Biochemist: The surface this nanobody covers is a patch of helix, strand and loop on a YopX protein domain-containing protein from the Parcubacteria group.

The target sequence is: MKTIRTKSTKKGRDVSIVGEPINFRGIIYAPVNEQGVIFLFSKVHDDLGIKIEGIQQAYPDARGRRFNGRGWVEERIEFEYKASDFQTHGHDIEKCDIIVCWINDWQDCPIEVIELKNIIKEISK

The starting nanobody, numbered sequentially along its chain, is: QVQLVESGGGLVQAGGSLRLSCAASGFTLSLNAMAWYRQAPGKEREWVAAINSDGSRTKYADSVKGRFTISRDNAKNTVYLQMNSLKPEDTAVYYCYVNYGKDYWGQGTQVTVSA

Modelled complex:
């Protein structure tokens, strides 16, 4: 009896999931995870006036600079799919200045949240 | 093409008021902090006021605090500077400023306050 490789390997394979269509600056579908949020952010950081100084795997994910009306302030940036994932991941809020996310589901967040879904809508107006 | 255009300057008696406008085009004003600066003849340009992207936070130089108010109307892509109780030392060219990938300055509007 030979070893059987079944077609259930194809049927057991995770199907690729895509987000809603956005058709924004070469990105066809919305982010479905943190990596997608990072990539979309790379397309809009100039529109936000944020200069990226570094990206890292450690918390927080990125270091940026932004004009605050008087000077250039360091911004410590964490990327999440949903803003509330920040809490689930147990991140120290005192070490982050901005959460960048696809969906802001954190109504009373004590730090700035940049919701990319809204940002791309504002840019496209 | 990014442009900032100031208006509303003029000649006014001490104690009077003026409202400056800064109309922005070619970028999304609602995503960026904006500032007003001024420069008197022979002096360095000085910061006057700042407003964050949604208008929830404002800051002022000590010399204008309580007399000037910065505001924004993001639907009109415009920032304002309401100047009350004007003094001769407020005489300057007033500029709006944004950084949007690089520094952008308006052409300026002259404010002259006579004694």
């Amino acid at each position: 009896m030979k070893t059987i490789r079944t077609k259930s390997t194809k049927k057991g394979r995770d199907v690729s999931i895509v987000g809603e269509p956005i058709n924004f600056r070469g990105i066809i579908y919305a982010p479905v995870n943190e990596q997608g949020v990072i990539f979309l952010f790379s397309k809009v950081h100039d529109d936000l006036g944020i200069k990226i100084e570094g990206i890292q795997q450690a918390y927080p994910d990125a270091r940026g600079r932004r004009f605050n009306g008087r000077g250039w302030v360091e911004e410590r940036i964490e990327f999440e799919y949903k803003a509330s994932d920040f809490q689930t991941h147990g991140h120290d809020i005192e070490k982050c200045d901005i959460i960048v996310c696809w969906i802001n589901d954190w109504q009373d967040c004590p730090i700035e949240v940049i919701e990319l879904k809204n940002i791309i809508k504002e840019i496209s107006k | 093409q990014v442009q900032l255009v100031e208006s509303g300057g003029g000649l006014v008696q001490a104690g009077g008021s003026l409202r400056l406008s800064c109309a922005a085009s070619g970028f999304t004003l609602s995503l960026n902090a904006m500032a007003w600066y001024r420069q008197a003849p022979g002096k360095e340009r000085e910061w006057v006021a700042a407003i964050n992207s949604d208008g929830s936070r404002t800051k002022y130089a000590d010399s204008v605090k309580g007399r000037f108010t910065i505001s924004r109307d993001n639907a009109k892509n415009t920032v304002y500077l309401q100047m009350n109780s004007l003094k001769p030392e407020d005489t300057a060219v007033y500029y709006c400023y944004v950084n949007y990938g690089k520094d952008y300055w308006g052409q300026g509007t002259q404010v002259t306050v006579s004694a």

Structural biologist: Every structure and outcome here is a prediction, untested by experiment. On the target, the binder's CDR1 lies along the helical residues Asp47, Leu48, Ile119, Glu122 and Ile123 and reaches the loop from Asn68 to Arg70, which CDR2 and the framework also meet. CDR3 touches Asp47 and the strand residues Phe67 and Trp72.

Biochemist: In CDR3, Gly101 only grazes the target's Asp46 and Lys51. Should I expect Gly101 to Gln to boost binding?

Structural biologist: No, expect essentially no change. The glutamine just brushes Asp46, and small gains and losses elsewhere seem to cancel. The starting design remains the running best.

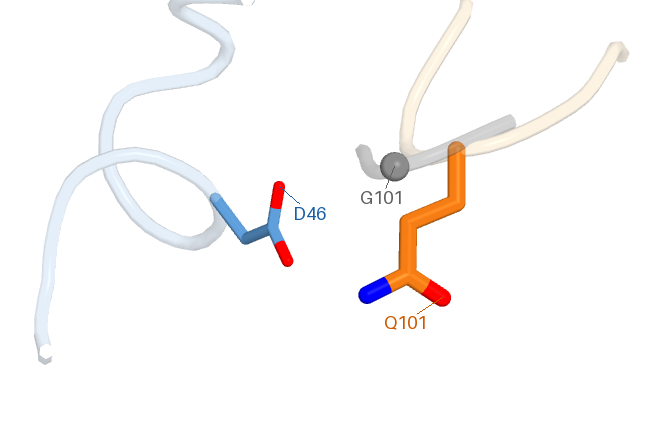
Gly101 to Gln beside the target's Asp46, with the old side chain gray, the new one orange and target residues blue. These views use one predicted model apiece and draw its polar contacts as dashes; the discussion ignores those that don't recur across predictions.

Biochemist: Asn99, also in CDR3, rests against the target's Trp72. Is the Asn99 to Leu mutant a stronger binder than the running best?

Structural biologist: No, it is predicted to be weaker, and it has no reliable placement on the target. Hydrophobicity alone apparently isn't enough here, so Asn99 stays.

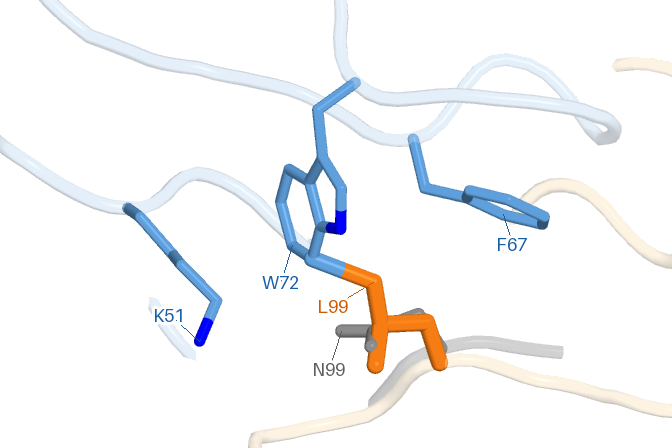
Asn99 to Leu with the target's Lys51, Phe67 and Trp72.

Biochemist: Tyr97 in CDR3 leans on the target's Phe67. Should Tyr97 to Gly be avoided?

Structural biologist: Yes, predicted binding drops, and the docking becomes uncertain. Removing the side chain probably leaves Phe67 without a nonpolar partner.

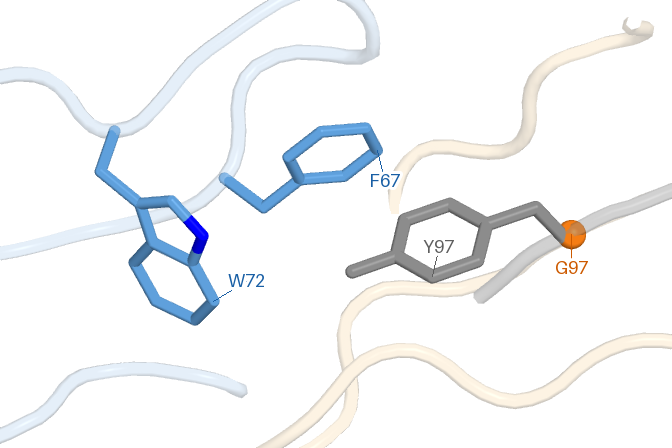
Tyr97 to Gly, overlaid on the earlier pose, with the target's Phe67 and Trp72.

Biochemist: Back to the binder's Asn99, against the target's Trp72. Does Asn99 to Trp make the binder less effective?

Structural biologist: No, it is predicted to be more effective, and becomes the running best. The tryptophan keeps the Trp72 contact and extends to the target's Asp46, Gly49, Ile50 and Lys51. Its broad, flat ring plausibly covers this surface in a way that a branched leucine cannot.

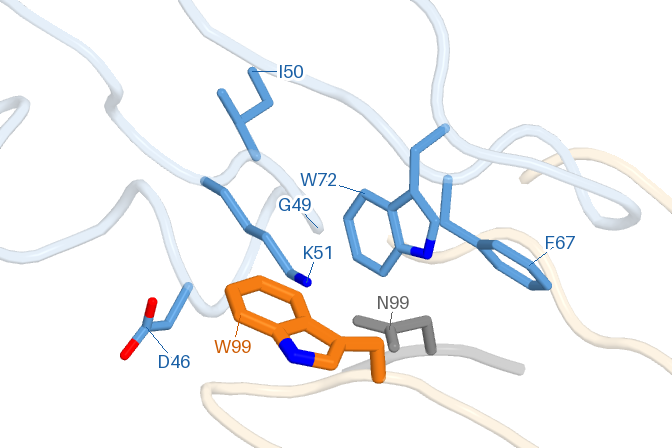
Asn99 to Trp among the target's Asp46, Gly49, Ile50, Lys51, Phe67 and Trp72.

Biochemist: Ala35 in CDR1 sits against the target's Phe67 and Gly69. How does binding shift, if at all, with Ala35 to Thr?

Structural biologist: The prediction shifts sharply downward, with no convincing bound arrangement. The target's loop comes close here, and I suspect there is too little room for a branched side chain.

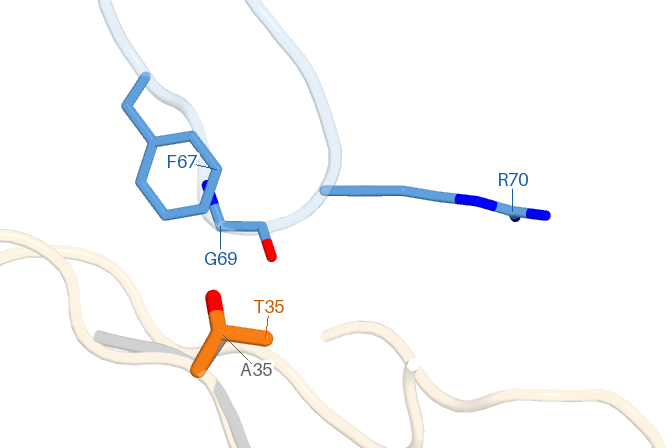
Ala35 to Thr, overlaid on the earlier pose, with the target's Phe67, Gly69 and Arg70.

Biochemist: In the running best, CDR1's Thr28 hydrogen-bonds to the backbone of the target's Glu122. How would Thr28 to Asn fare?

Structural biologist: Likely on par. The asparagine keeps that bond and adds one to the Glu122 side chain, but the binder's Ser30 loses its own bond to Glu122. It looks like an even trade, and Thr28 stays.

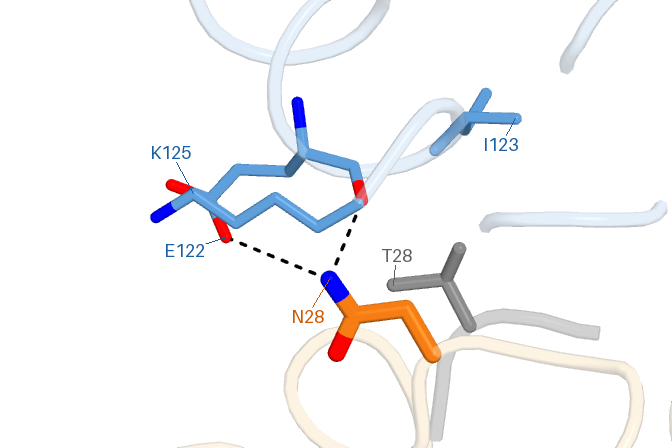
Thr28 to Asn near the target's Glu122, Ile123 and Lys125.

Biochemist: Ala33 in CDR1 contacts the target's Phe67 and Asn68, while Gly101 skims its Asp46. Should I expect a boost from Ala33 to Leu together with Gly101 to Leu?

Structural biologist: No, expect a steep decline, with no settled position on the target. Crowding at the binder's position 33 is plausible, but either substitution could be responsible.

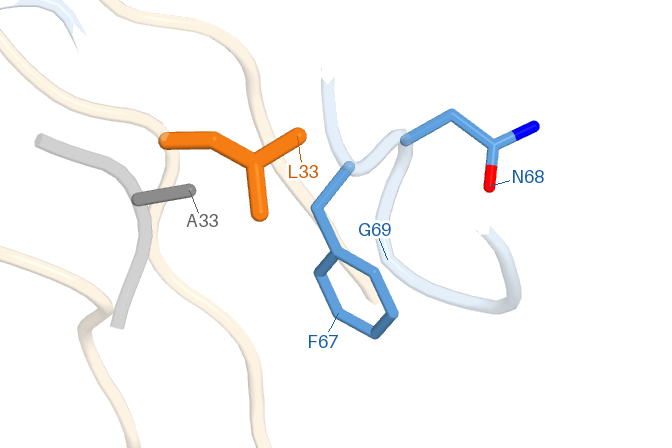
Ala33 to Leu with the target's Phe67, Asn68 and Gly69.

Biochemist: The binder's Trp99 spans the target's Asp46, Gly49, Ile50, Lys51 and Trp72. Is the Trp99 to Glu mutant stronger than the running best?

Structural biologist: No, it is predicted to be far weaker, and cannot be placed with confidence. Although Lys51 offers an opposite charge, the glutamate would also sit near Asp46 and an aromatic surface, probably a poor setting for a carboxylate.

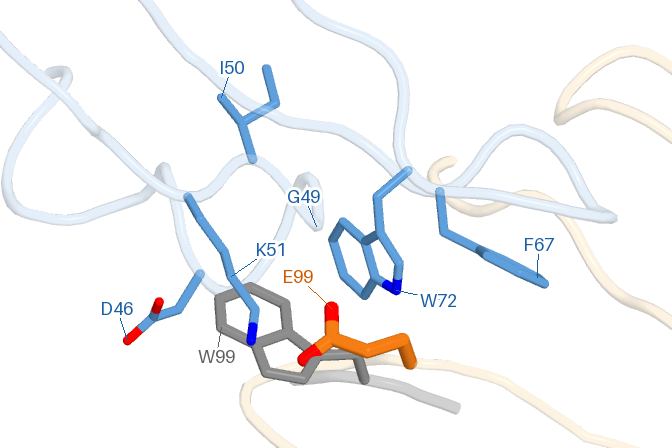
Trp99 to Glu among the target's Asp46, Gly49, Ile50, Lys51, Phe67 and Trp72.

Biochemist: Asn32 in CDR1 makes a hydrogen bond to the backbone of the target's Asp47. Should Asn32 to Leu be avoided?

Structural biologist: No, it boosts predicted binding greatly and joins Trp99 in the running best. The leucine gives up the hydrogen bond and nestles against the target's Asp47 and Leu48. Nonpolar cover of this helix seems worth more than the bond.

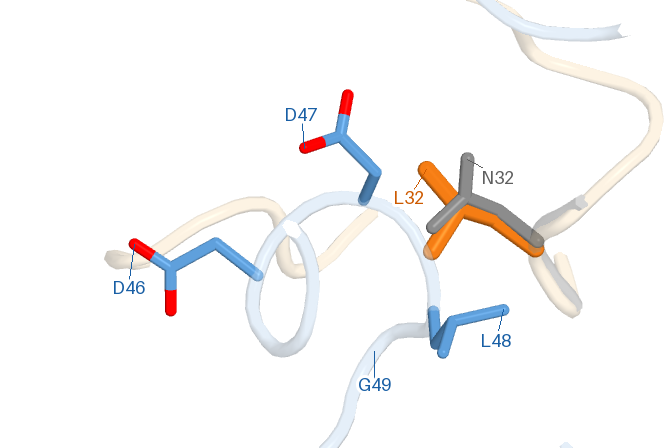
Asn32 to Leu against the target's Asp46, Asp47, Leu48 and Gly49.

Biochemist: With Leu32 and Trp99 in the binder, Gly101 still only brushes the target's Asp46. Does Gly101 to Gln now make it less effective?

Structural biologist: Yes, less effective in the prediction. The glutamine presses on Asp46, while Trp99 loses the target's Asp46 and Ile50, and Leu32 loses Asp47. A substitution that is neutral in the starting design may now be displacing more useful neighbours, so Gly101 stays.

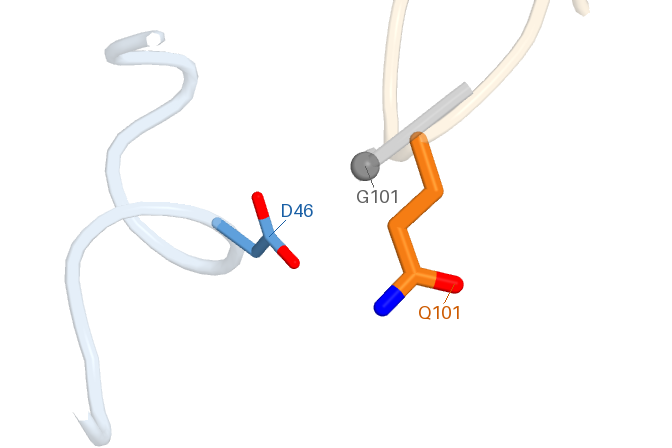
Gly101 to Gln next to the target's Asp46.

Biochemist: Leu29 in CDR1 has no steady contact with the target, and Tyr97 rests on the target's Phe67. How does binding shift with Leu29 to Phe plus Tyr97 to Leu?

Structural biologist: It is predicted to shift upward, and both go into the running best. Leu97 keeps the Phe67 contact, and Phe29 stays clear of the target. The binder's Thr28 now packs against Glu122 and Ile123, and Leu31 against Leu48, although Ala33 and framework Trp47 each lose an interaction. CDR1 may be seated better, but neither substitution can be credited alone.

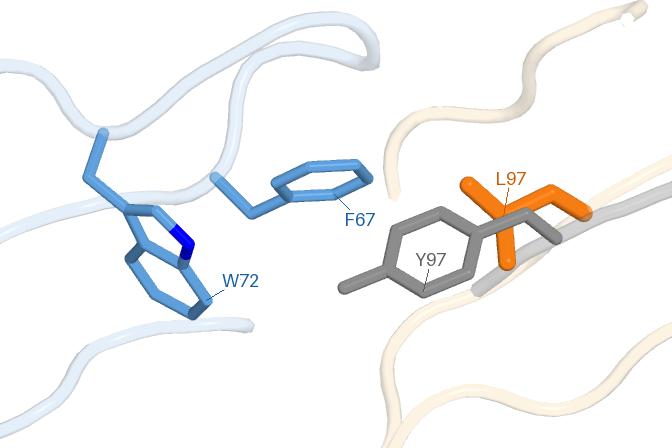
Tyr97 to Leu with the target's Phe67 and Trp72.

Biochemist: The binder's Trp99 now covers the target's Asp46, Gly49, Lys51, Phe67 and Trp72. How would Trp99 to Gly fare against the running best?

Structural biologist: Likely on par, surprisingly. Glycine scarcely reaches Phe67 and Trp72, and the binder's grip on Asp46 and Asp47 loosens. However, its Tyr37 and Trp47 gain hydrogen bonds to the target backbone at Arg70 and Gly69, respectively. Settling toward that loop may compensate. Trp99 stays, but appears dispensable in this background.

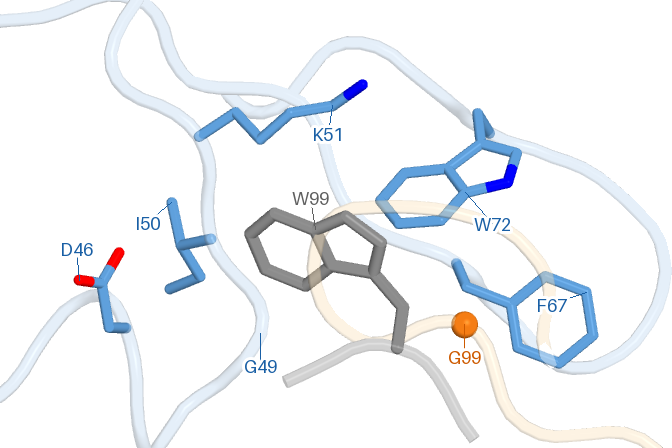
Trp99 to Gly among the target's Asp46, Gly49, Ile50, Lys51, Phe67 and Trp72.

Biochemist: Tyr100 in CDR3 lies on the target's Asp46 and Asp47 and hydrogen-bonds to the latter. Should I expect Tyr100 to Pro to boost binding?

Structural biologist: No, expect a large decline and no dependable docking. Proline removes both ring and hydroxyl and restricts the backbone, so it may distort CDR3 as well as lose those contacts.

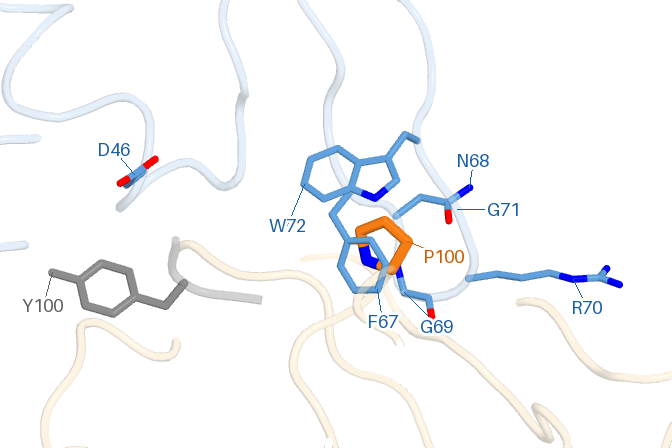
Tyr100 to Pro, overlaid on the earlier pose, with the target's Asp46 and its stretch from Phe67 to Trp72.

Biochemist: The binder's Leu97 sits against the target's Phe67. Is the Leu97 to Asp mutant a stronger binder?

Structural biologist: No, it is modelled as much weaker. The aspartate hardly reaches the target's Phe67 and Gly69, Trp99 loses part of its footprint, and Tyr100 loses its bond to Asp47. Given the glycine result too, Phe67 seems to need a substantial nonpolar partner.

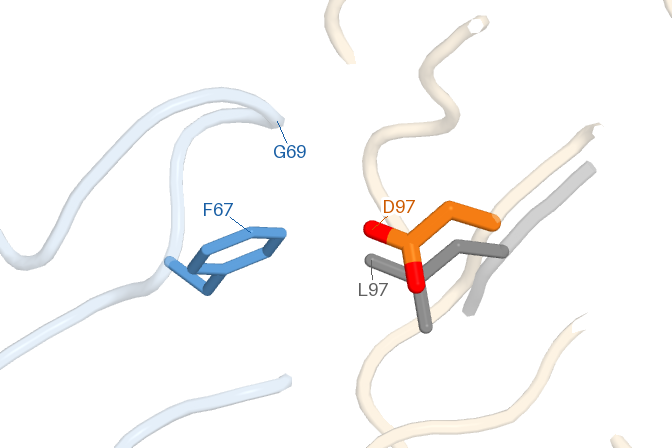
Leu97 to Asp near the target's Phe67 and Gly69.

Biochemist: In CDR1, Leu31 touches the target's Leu48, Ile119 and Ile123, and Leu32 touches its Asp47 and Leu48. Should Leu31 to Asp combined with Leu32 to Met be avoided?

Structural biologist: Yes, predicted binding drops heavily, and no clear complex emerges. Burying a charge among three aliphatic side chains is the obvious suspect, though the methionine's share is unknown.

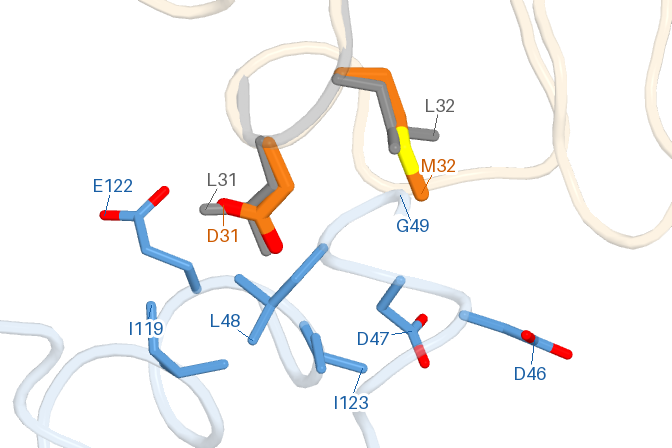
Leu31 to Asp and Leu32 to Met, overlaid on the earlier pose, with the target's Asp46 to Gly49, Ile119, Glu122 and Ile123.

Biochemist: Take the binder's Leu32 alone, on the target's Asp47 and Leu48. Does Leu32 to Asp make the binder less effective?

Structural biologist: Yes, it is expected to be far less effective, and its placement is unreliable. Aspartate is close to leucine in size, but probably repels Asp47 and offers Leu48 little nonpolar surface.

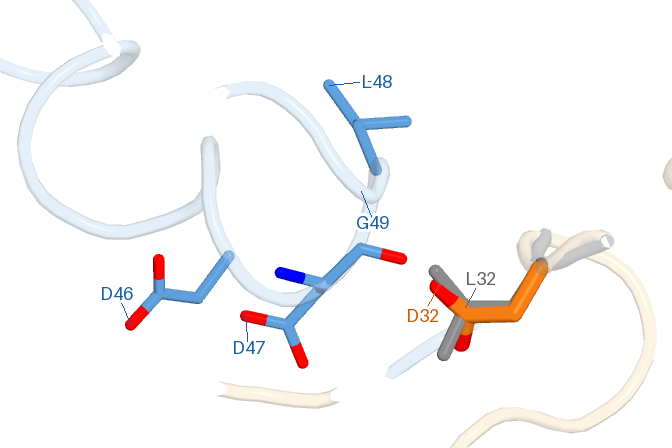
Leu32 to Asp, overlaid on the earlier pose, with the target's Asp46, Asp47, Leu48 and Gly49.

Biochemist: Ser30 in CDR1 hydrogen-bonds to the target's Glu122, and Gly101 grazes its Asp46. How does binding shift with Ser30 to Thr plus Gly101 to Arg?

Structural biologist: It doesn't shift appreciably in the prediction. The threonine keeps the Glu122 bond and the arginine forms a salt bridge with Asp46, but the binder's Tyr100 loses its bond to Asp47. These changes may offset each other, and neither substitution is kept.

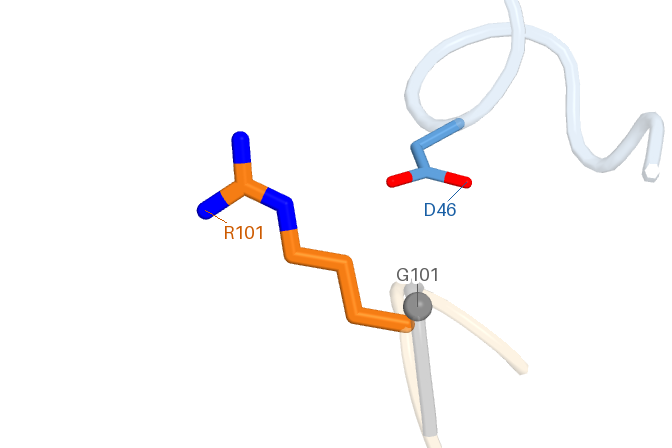
Gly101 to Arg beside the target's Asp46.

Biochemist: Again from Leu32, packed against the target's Asp47 and Leu48, how would a binder carrying Leu32 to His fare?

Structural biologist: Likely far worse than the running best. Histidine touches Asp47 and bonds to its backbone, as the original asparagine does, but misses Leu48. The binder's Trp99 also loses Asp46, and Tyr100 its bond to Asp47. Again, a hydrogen bond seems a poor replacement for nonpolar packing here.

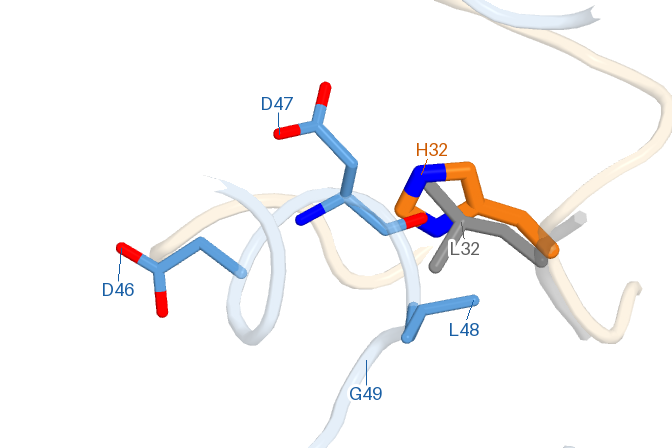
Leu32 to His with the target's Asp46, Asp47, Leu48 and Gly49.

Biochemist: The binder's Trp99 lies across the target's Asp46, Gly49, Lys51, Phe67 and Trp72. Should I expect Trp99 to Asp to boost binding?

Structural biologist: No, expect a major decline. The aspartate forms a salt bridge with Lys51, touches Phe67 and hydrogen-bonds to Trp72, yet the binder's Leu32 and Tyr100 both let go of Asp47. Since glycine is tolerated and glutamate is not, negative charge near the target's aspartates is a likelier cause than the missing ring.

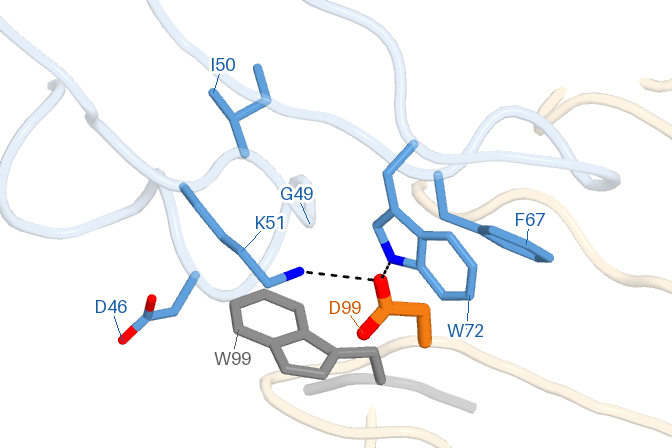
Trp99 to Asp among the target's Asp46, Gly49, Ile50, Lys51, Phe67 and Trp72.

Biochemist: Which design is best overall?

Structural biologist: The one carrying Leu29 to Phe, Asn32 to Leu, Tyr97 to Leu and Asn99 to Trp. It is predicted to bind far better than the starting design, and its interface is modelled with confidence.

Its sequence is: QVQLVESGGGLVQAGGSLRLSCAASGFTFSLLAMAWYRQAPGKEREWVAAINSDGSRTKYADSVKGRFTISRDNAKNTVYLQMNSLKPEDTAVYYCLVWYGKDYWGQGTQVTVSA

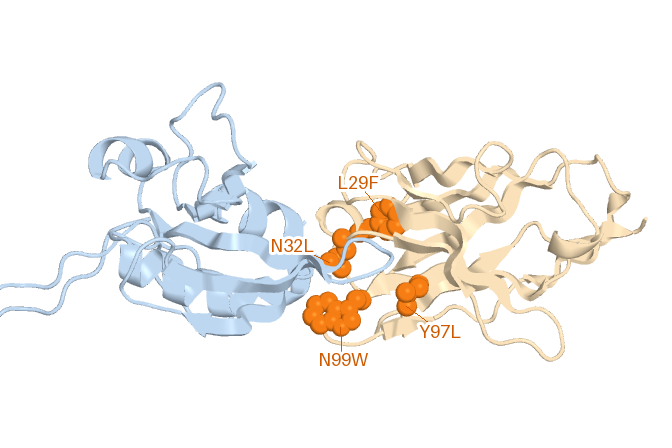
The whole final complex, with the target pale blue, the binder pale orange and the side chains that differ from the start as orange spheres.

Biochemist: So what does this target want from a binder?

Structural biologist: The predictions favor nonpolar cover of its helices. Leucine at binder position 32, against the target's Asp47 and Leu48, gives the clearest gain, while Leu31 lies on Leu48, Ile119 and Ile123. The target's Phe67 suits leucine or tyrosine at binder position 97, with the leucine assessed only alongside Phe29. Tryptophan at 99 improves on asparagine, although glycine matches it in the final background, and Tyr100 holds the target's Asp46 and Asp47.

They also favor keeping the binder's alanine at 35, and perhaps at 33, against the target's loop, with small polar residues at 28 and 30 near Glu122. Replacing Gly101 brings no predicted gain in any mutant tried. Avoid acidic side chains at binder positions 32, 97, 99 and probably 31, along with histidine at 32, glycine at 97, leucine at 99 and proline at 100. On this surface, a new hydrogen bond or salt bridge does not appear to pay when it costs the contacts around it.